The target is a PRC-barrel domain-containing protein from Acinetobacter.

Target sequence: MAKFRHHELQQHAEVFTANGVHLGQIEQFLDLDRIQLSQDAEGKAHLIPLSWVGDICEQRIILIKNLQEVQETWIEIPQ

Starting nanobody, numbered sequentially along the chain: QVQLVESGGGVVQPGRSLRLSCAASGFTGSFSAMGWYRQAPGKQRELVASIVEHNGYTNYADSVKGRFTISRDNSKNTMYLQMNSLKPEDTAVYYCAKIVLHSSGTYTLYWGQGTQVTVSS

The predicted pose of the binder on its target:
Amino acid sequence: MAKFRHHELQQHAEVFTANGVHLGQIEQFLDLDRIQLSQDAEGKAHLIPLSWVGDICEQRIILIKNLQEVQETWIEIPQ
Amino acid sequence: QVQLVESGGGVVQPGRSLRLSCAASGFTGSFSAMGWYRQAPGKQRELVASIVEHNGYTNYADSVKGRFTISRDNSKNTMYLQMNSLKPEDTAVYYCAKIVLHSSGTYTLYWGQGTQVTVSS
């Protein structure tokens, strides 16, 4: 007996840390795990893993990590 | 109607192998990637391996590189995970996952129900 669970993630959905800090929007998925975020104020784009996605609500994505945890381990993409 | 059907989990001794399968049906879209995540009790879900449909690009967690191999049989719409040299730390529920980009601009992330892999003496 197979069950399906699914979540819809809008391209350009707004992404927030666990402690409510806005990080930007979903730009695209590069593969199953690597999510590219929109450029920040310094023009830098970053990758986050799908495993950080916690809650999805009304075109918002809440990560399971707070800002400090995100900034310590997210991957910067060269432009 | 979309389906992801996992199989191949079980209990094995350390050093042995298992092969997981995930059959996918009913999916449509312009971009698709599939893969396996695992979750051990009390731990966060983590990527094990992924494969991008159109170009075959693969990605592996460092902890499984050299031991696990992901592959896809396009003719059967089935993804496999060959797990060799299994260790007790590989014990987890393994979830098949698929992400699809629809023409509407929506990504949909689908999860299977999970299959238990237990590695113990």

All structures and effects on binding described here are a computer model's estimates, and none has been measured.

## Variant 1: position 108

Q: What does T to N at position 108, in the binder's CDR3, do to the starting design?

A: It gives a large predicted loss. T108 only grazes target H6, E8 and H7, and with asparagine the binder cannot be placed reliably. Such light contacts do not explain the size of the loss. The start remains the running best.

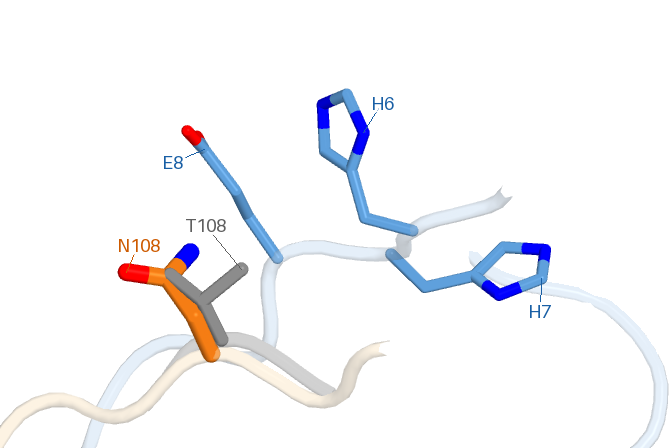
T to N at position 108, overlaid on the earlier pose, with the old side chain gray, the new one orange and target H6, H7 and E8 blue. In every panel, a dashed line is a polar contact in that particular model; the text follows the consensus of the predictions, so the two can differ.

## Variant 2: position 106

Q: How does T to V at position 106, also in CDR3, fare?

A: The result is a predicted gain. T106 hydrogen-bonds to target Q10, whereas valine packs against target E8. Valine keeps threonine's branched shape but has a methyl in place of the hydroxyl, so nonpolar packing may be worth more here than the hydrogen bond. V106 is carried forward in the new running best.

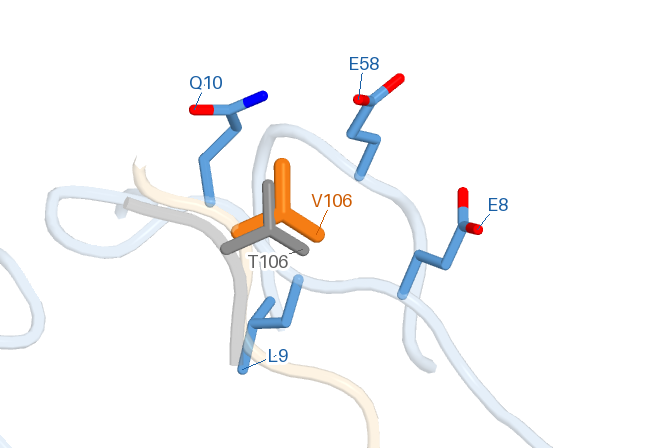
T to V at position 106, with target E8, L9, Q10 and E58.

## Variant 3: position 31

Q: What follows from F to I at position 31, in CDR1?

A: A large loss is predicted. Binder F31 rests against target F29, and the isoleucine variant has no dependable pose. A shorter, branched side chain probably cannot reproduce the contact between two aromatic rings.

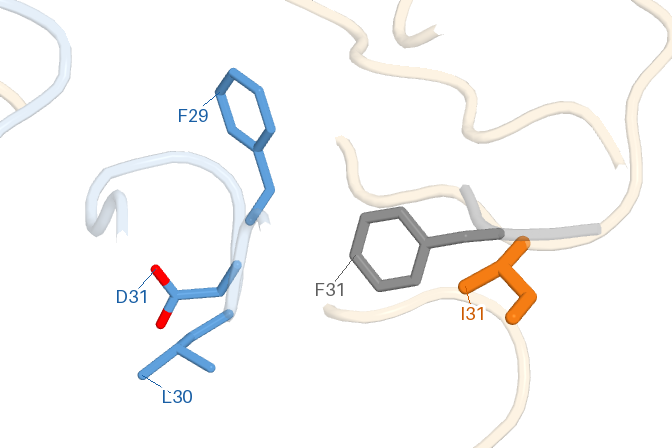
F to I at position 31, with target F29, L30 and D31.

## Variant 4: position 99

Q: What is the effect of T in CDR3, as I to T at position 99?

A: It brings a predicted loss. I99 packs against target F29 and L32, which the smaller, more polar threonine hardly reaches. Other contacts rearrange, with binder Y57 gaining a hydrogen bond to target R34 and binder L109 leaving target L50. The likely cost is a poorly covered hydrophobic patch.

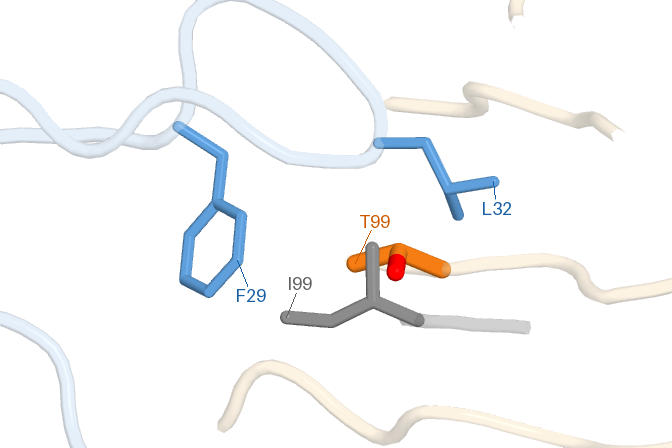
I to T at position 99, with target F29 and L32.

## Variant 5: position 33

Q: How does the design respond to A to Y at position 33, in CDR1?

A: It suffers a large predicted loss. The methyl of A33 sits against target D31 and L32, and no convincing complex emerges with tyrosine. There is probably too little room for a ring.

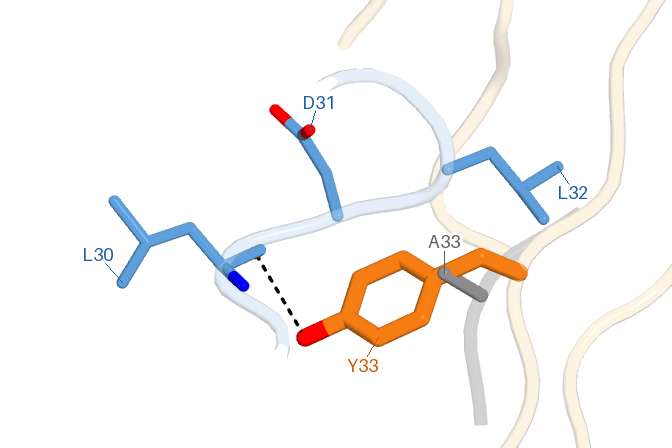
A to Y at position 33, with target L30, D31 and L32.

## Variant 6: position 105

Q: What happens with G to V at position 105, in CDR3?

A: The predicted loss is large. G105 makes a backbone-to-backbone hydrogen bond with target Q11, while valine leaves the binder's placement uncertain. Glycine allows backbone angles that valine resists, and this pairing may need them.

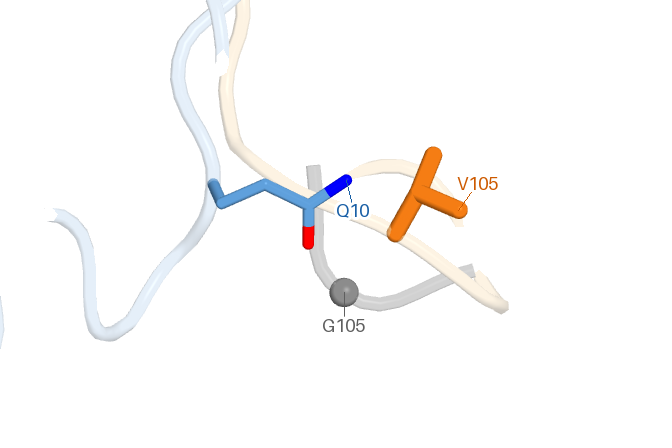
G to V at position 105, overlaid on the earlier pose, with target Q10.

## Variant 7: position 35

Q: Where does G to N at position 35, in CDR1, lead?

A: It leads to a large predicted loss. G35 just brushes target L32, and the variant finds no trustworthy pose. Asparagine may push a polar group into space that this leucine needs.

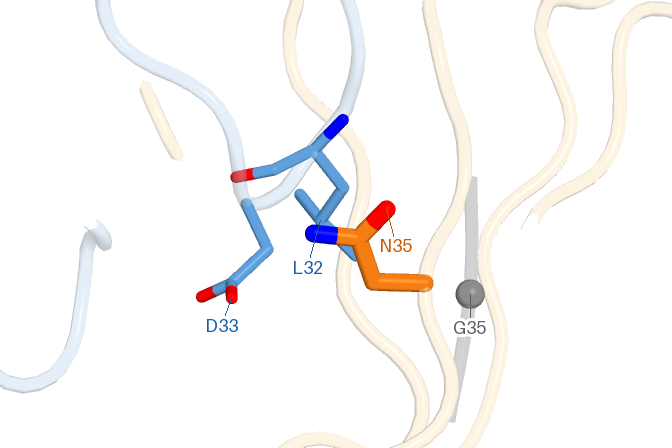
G to N at position 35, overlaid on the earlier pose, with target L32 and D33.

## Variant 8: position 110

Q: How does Y to L at position 110, in CDR3, compare with the running best?

A: It shows a large predicted loss. Y110 lies against target F4 and H6, but leucine keeps no lasting contact. The binder shifts, and its F31, A33 and L47 lose their packing on target F29, L32 and D33, respectively. The tyrosine ring seems to help hold the whole binder in position.

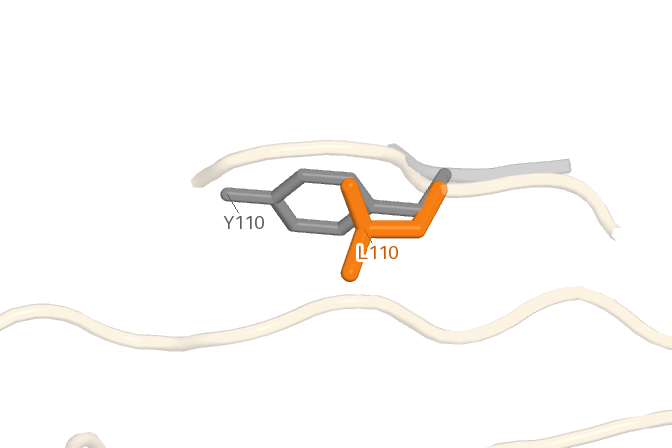
Y to L at position 110, with the old binder overlaid on the new pose and no target residue near enough to draw.

## Variant 9: position 107

Q: What comes of Y to K at position 107, in CDR3?

A: This replacement is a predicted loss. Y107 pairs its backbone with target L9, packs against target L9, Q11, Q28 and F29, and hydrogen-bonds to the F29 backbone. In a shifted pose, lysine bonds to target Q11 and Q28 and still touches F29, but gives up L9 and the F29 bond. Binder F31 also leaves target F29. A flexible chain appears to be only a partial substitute for the ring.

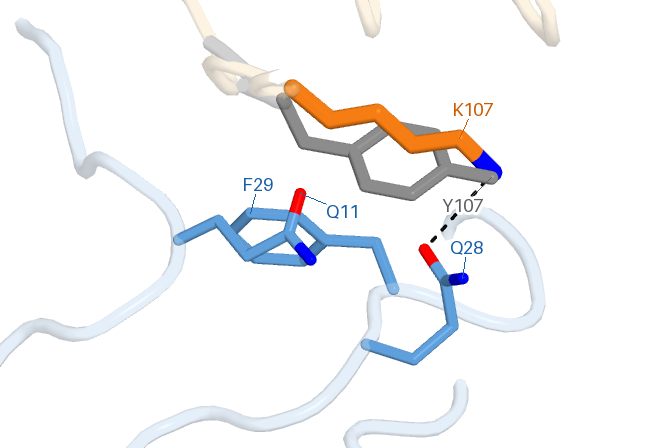
Y to K at position 107, with the old binder overlaid on the new pose beside target Q11, Q28 and F29.

## Variant 10: position 50

Q: What does S to K at position 50, in CDR2, do?

A: It causes a large predicted loss. Binder S50 packs against target L32, and the lysine variant cannot be positioned with confidence. Although target D31 and D33 offer negative charge nearby, the space is probably too tight for so long a side chain.

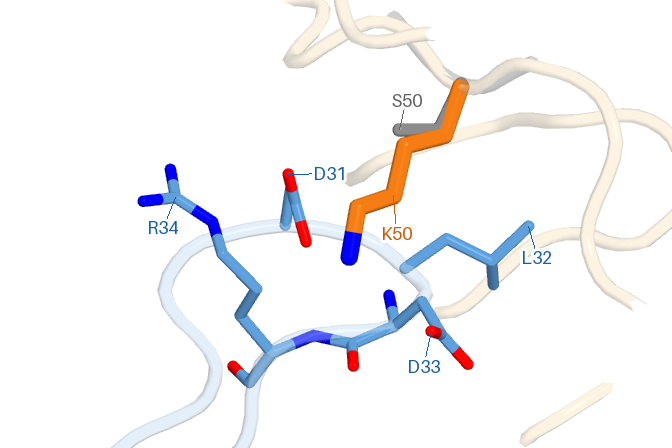
S to K at position 50, overlaid on the earlier pose, with target D31, L32, D33 and R34.

## Variant 11: position 35

Q: How does G to Y at position 35 turn out?

A: A large predicted loss results. Glycine's faint contact with target L32 gives way to an unsettled pose. Since asparagine and tyrosine both fare badly, lack of room is the simplest inference.

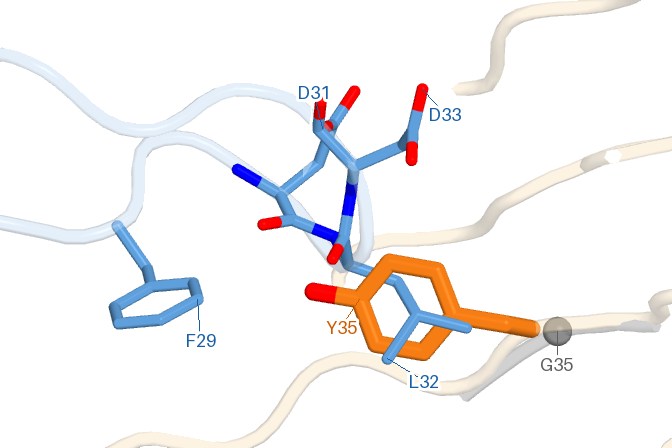
G to Y at position 35, overlaid on the earlier pose, with target F29, D31, L32 and D33.

## Variant 12: position 107

Q: What changes with Y to F at position 107?

A: There is a predicted loss. Phenylalanine keeps the backbone pairing with target L9 and the same packing partners, but lacks the hydroxyl and loses the hydrogen bond to the backbone of target F29. That suggests the hydroxyl matters, though binder W111 also loses its backbone bond to target R5.

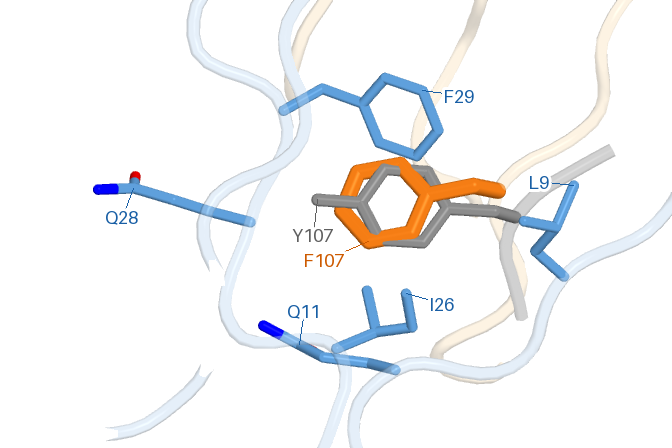
Y to F at position 107, with target L9, Q11, I26, Q28 and F29.

## Variant 13: position 99

Q: How does I to F at position 99 fare?

A: The outcome is a large predicted loss. Isoleucine fits against target F29 and L32, whereas phenylalanine yields no reliable complex. Taken with the threonine variant, this suggests that the site needs both hydrophobicity and moderate size.

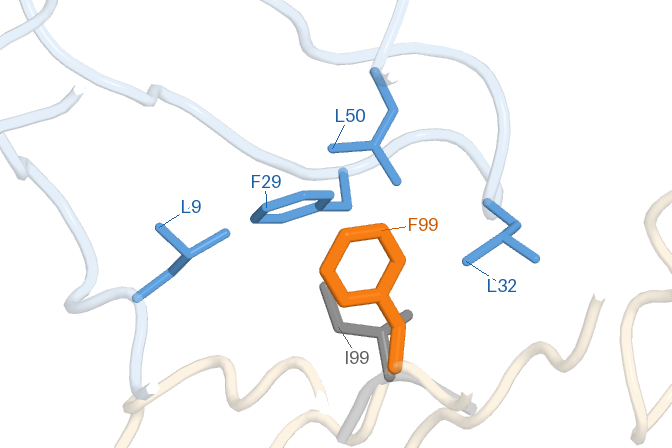
I to F at position 99, with target L9, F29, L32 and L50.

## Variant 14: position 101

Q: What is the effect of L to I at position 101, in CDR3?

A: It produces a large predicted loss. L101 only skims target Q11, and isoleucine has no persistent contact. So small a change in contacts does not account for the outcome.

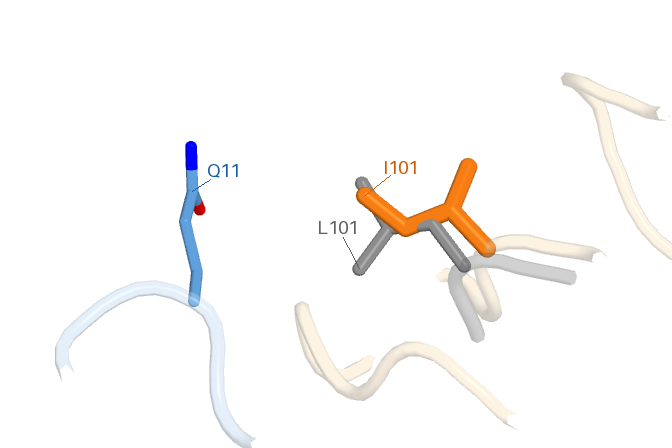
L to I at position 101, with target Q11.

## Variant 15: position 108

Q: What does T to N at position 108 do to the running best, which carries V106?

A: Here it gives a predicted gain. T108 packs against target H6 in this design, and asparagine keeps that packing while adding a hydrogen bond to H6, a plausible source of the gain. The same replacement is a large predicted loss alongside binder T106, so its effect depends on position 106, for reasons the contacts leave unclear. N108 joins V106 in the running best.

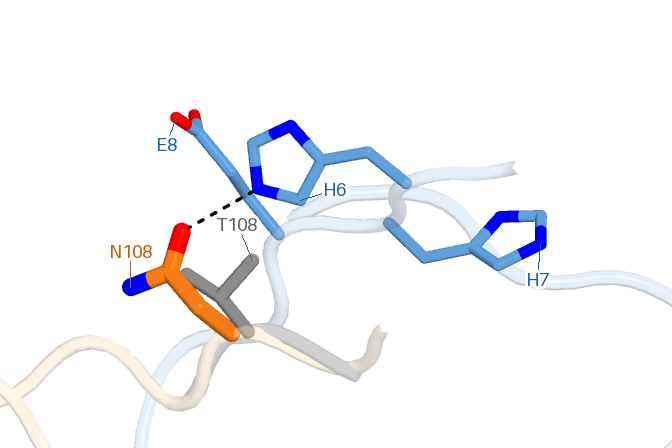
T to N at position 108, with target H6, H7 and E8.

## Variant 16: position 33

Q: What follows from A to L at position 33?

A: A large loss is predicted. Alanine nestles against target D31 and L32, but leucine leaves the pose in doubt. Being hydrophobic apparently does not make up for the extra bulk.

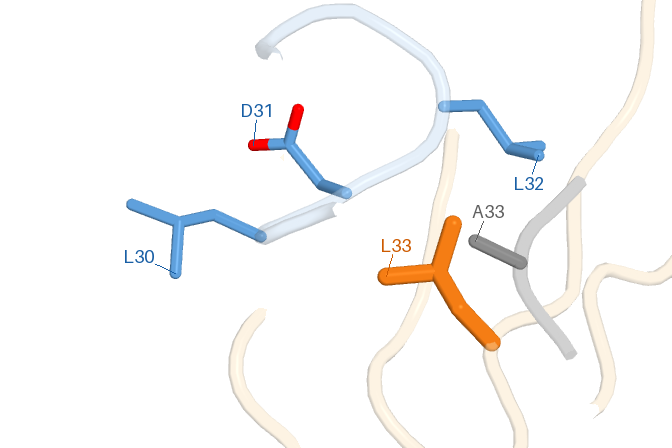
A to L at position 33, with target L30, D31 and L32.

## Variant 17: position 54

Q: How does the design respond to H to R at position 54, in CDR2?

A: It takes a large predicted loss. Neither residue holds a consistent target contact, yet the binder moves. Its N108 loses the hydrogen bond to target H6, and its W111 comes away from target L50. The contacts do not reveal what drives the shift.

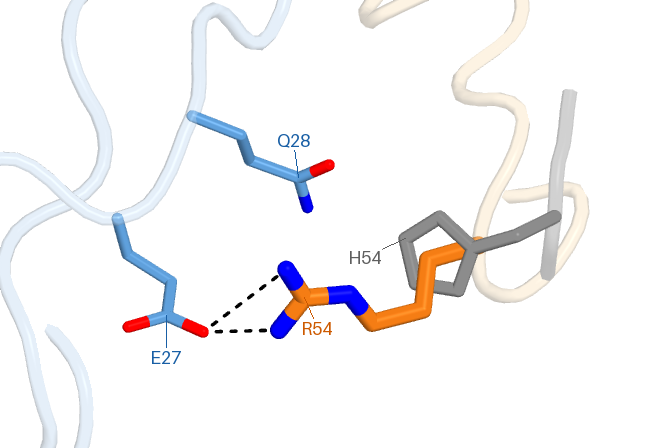
H to R at position 54, with the old binder overlaid on the new pose beside target E27 and Q28.

## Variant 18: position 33

Q: What happens with A to M at position 33?

A: The predicted loss is large. Alanine's fit against target D31 and L32 is replaced by no credible pose. Even flexible methionine fares like tyrosine and leucine, which points to a size limit.

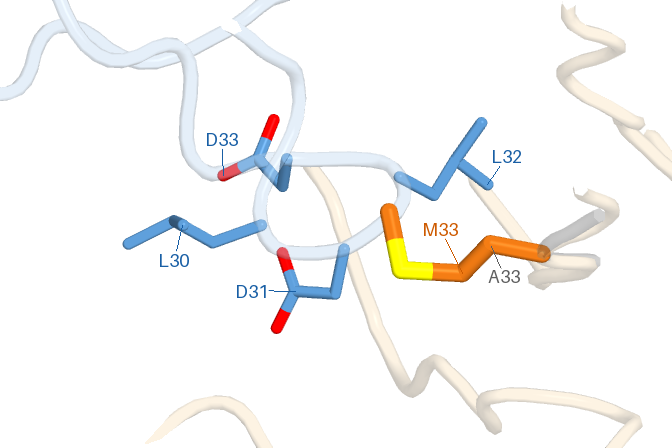
A to M at position 33, overlaid on the earlier pose, with target L30, D31, L32 and D33.

## Variant 19: position 107

Q: Where does Y to E at position 107 lead?

A: It leads to a large predicted loss. Y107 packs against target L9, Q11 and F29 and bonds to the backbones of L9 and F29, while the glutamate variant cannot be placed reliably. A short, charged side chain probably replaces neither the ring's surface nor its hydrogen-bond donor.

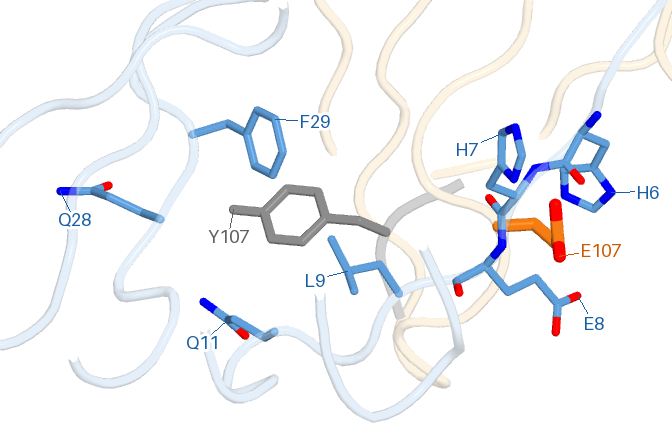
Y to E at position 107, overlaid on the earlier pose, with target residues including L9, Q11, Q28 and F29.

## What the predictions favor

The best design overall carries T to V at position 106 and T to N at position 108. Together they give a large predicted gain over the start, with an interface modelled at moderate confidence.

Final nanobody: QVQLVESGGGVVQPGRSLRLSCAASGFTGSFSAMGWYRQAPGKQRELVASIVEHNGYTNYADSVKGRFTISRDNSKNTMYLQMNSLKPEDTAVYYCAKIVLHSSGVYNLYWGQGTQVTVSS

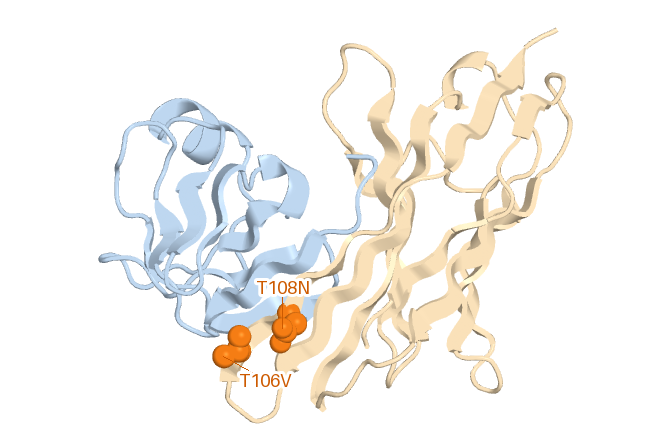
The final complex, with the target pale blue, the binder pale orange and binder V106 and N108 as orange spheres.

The predictions favor a binder that runs along target R5 to Q11, pairing backbones through its G105, Y107, L109 and W111. Along this stretch they prefer glycine at 105, valine at 106 against target E8 and, with that valine present, asparagine at 108 bonding to target H6. Tyrosine suits position 110, against target H6, and position 107, where ring and hydroxyl both appear to count.

A second patch centers on target F29 and L32. It favors an aromatic ring at binder position 31, a medium hydrophobic side chain at 99, and very small residues at 33, 35 and 50, while framework Y37 packs against target L32 and bonds to target D33.

The predictions argue against adding bulk around target L32, putting charge at binder position 107, or removing the rings at 31 and 110. They also prefer binder H54 to arginine and L101 to isoleucine, so a position with little target contact should not be assumed free to change.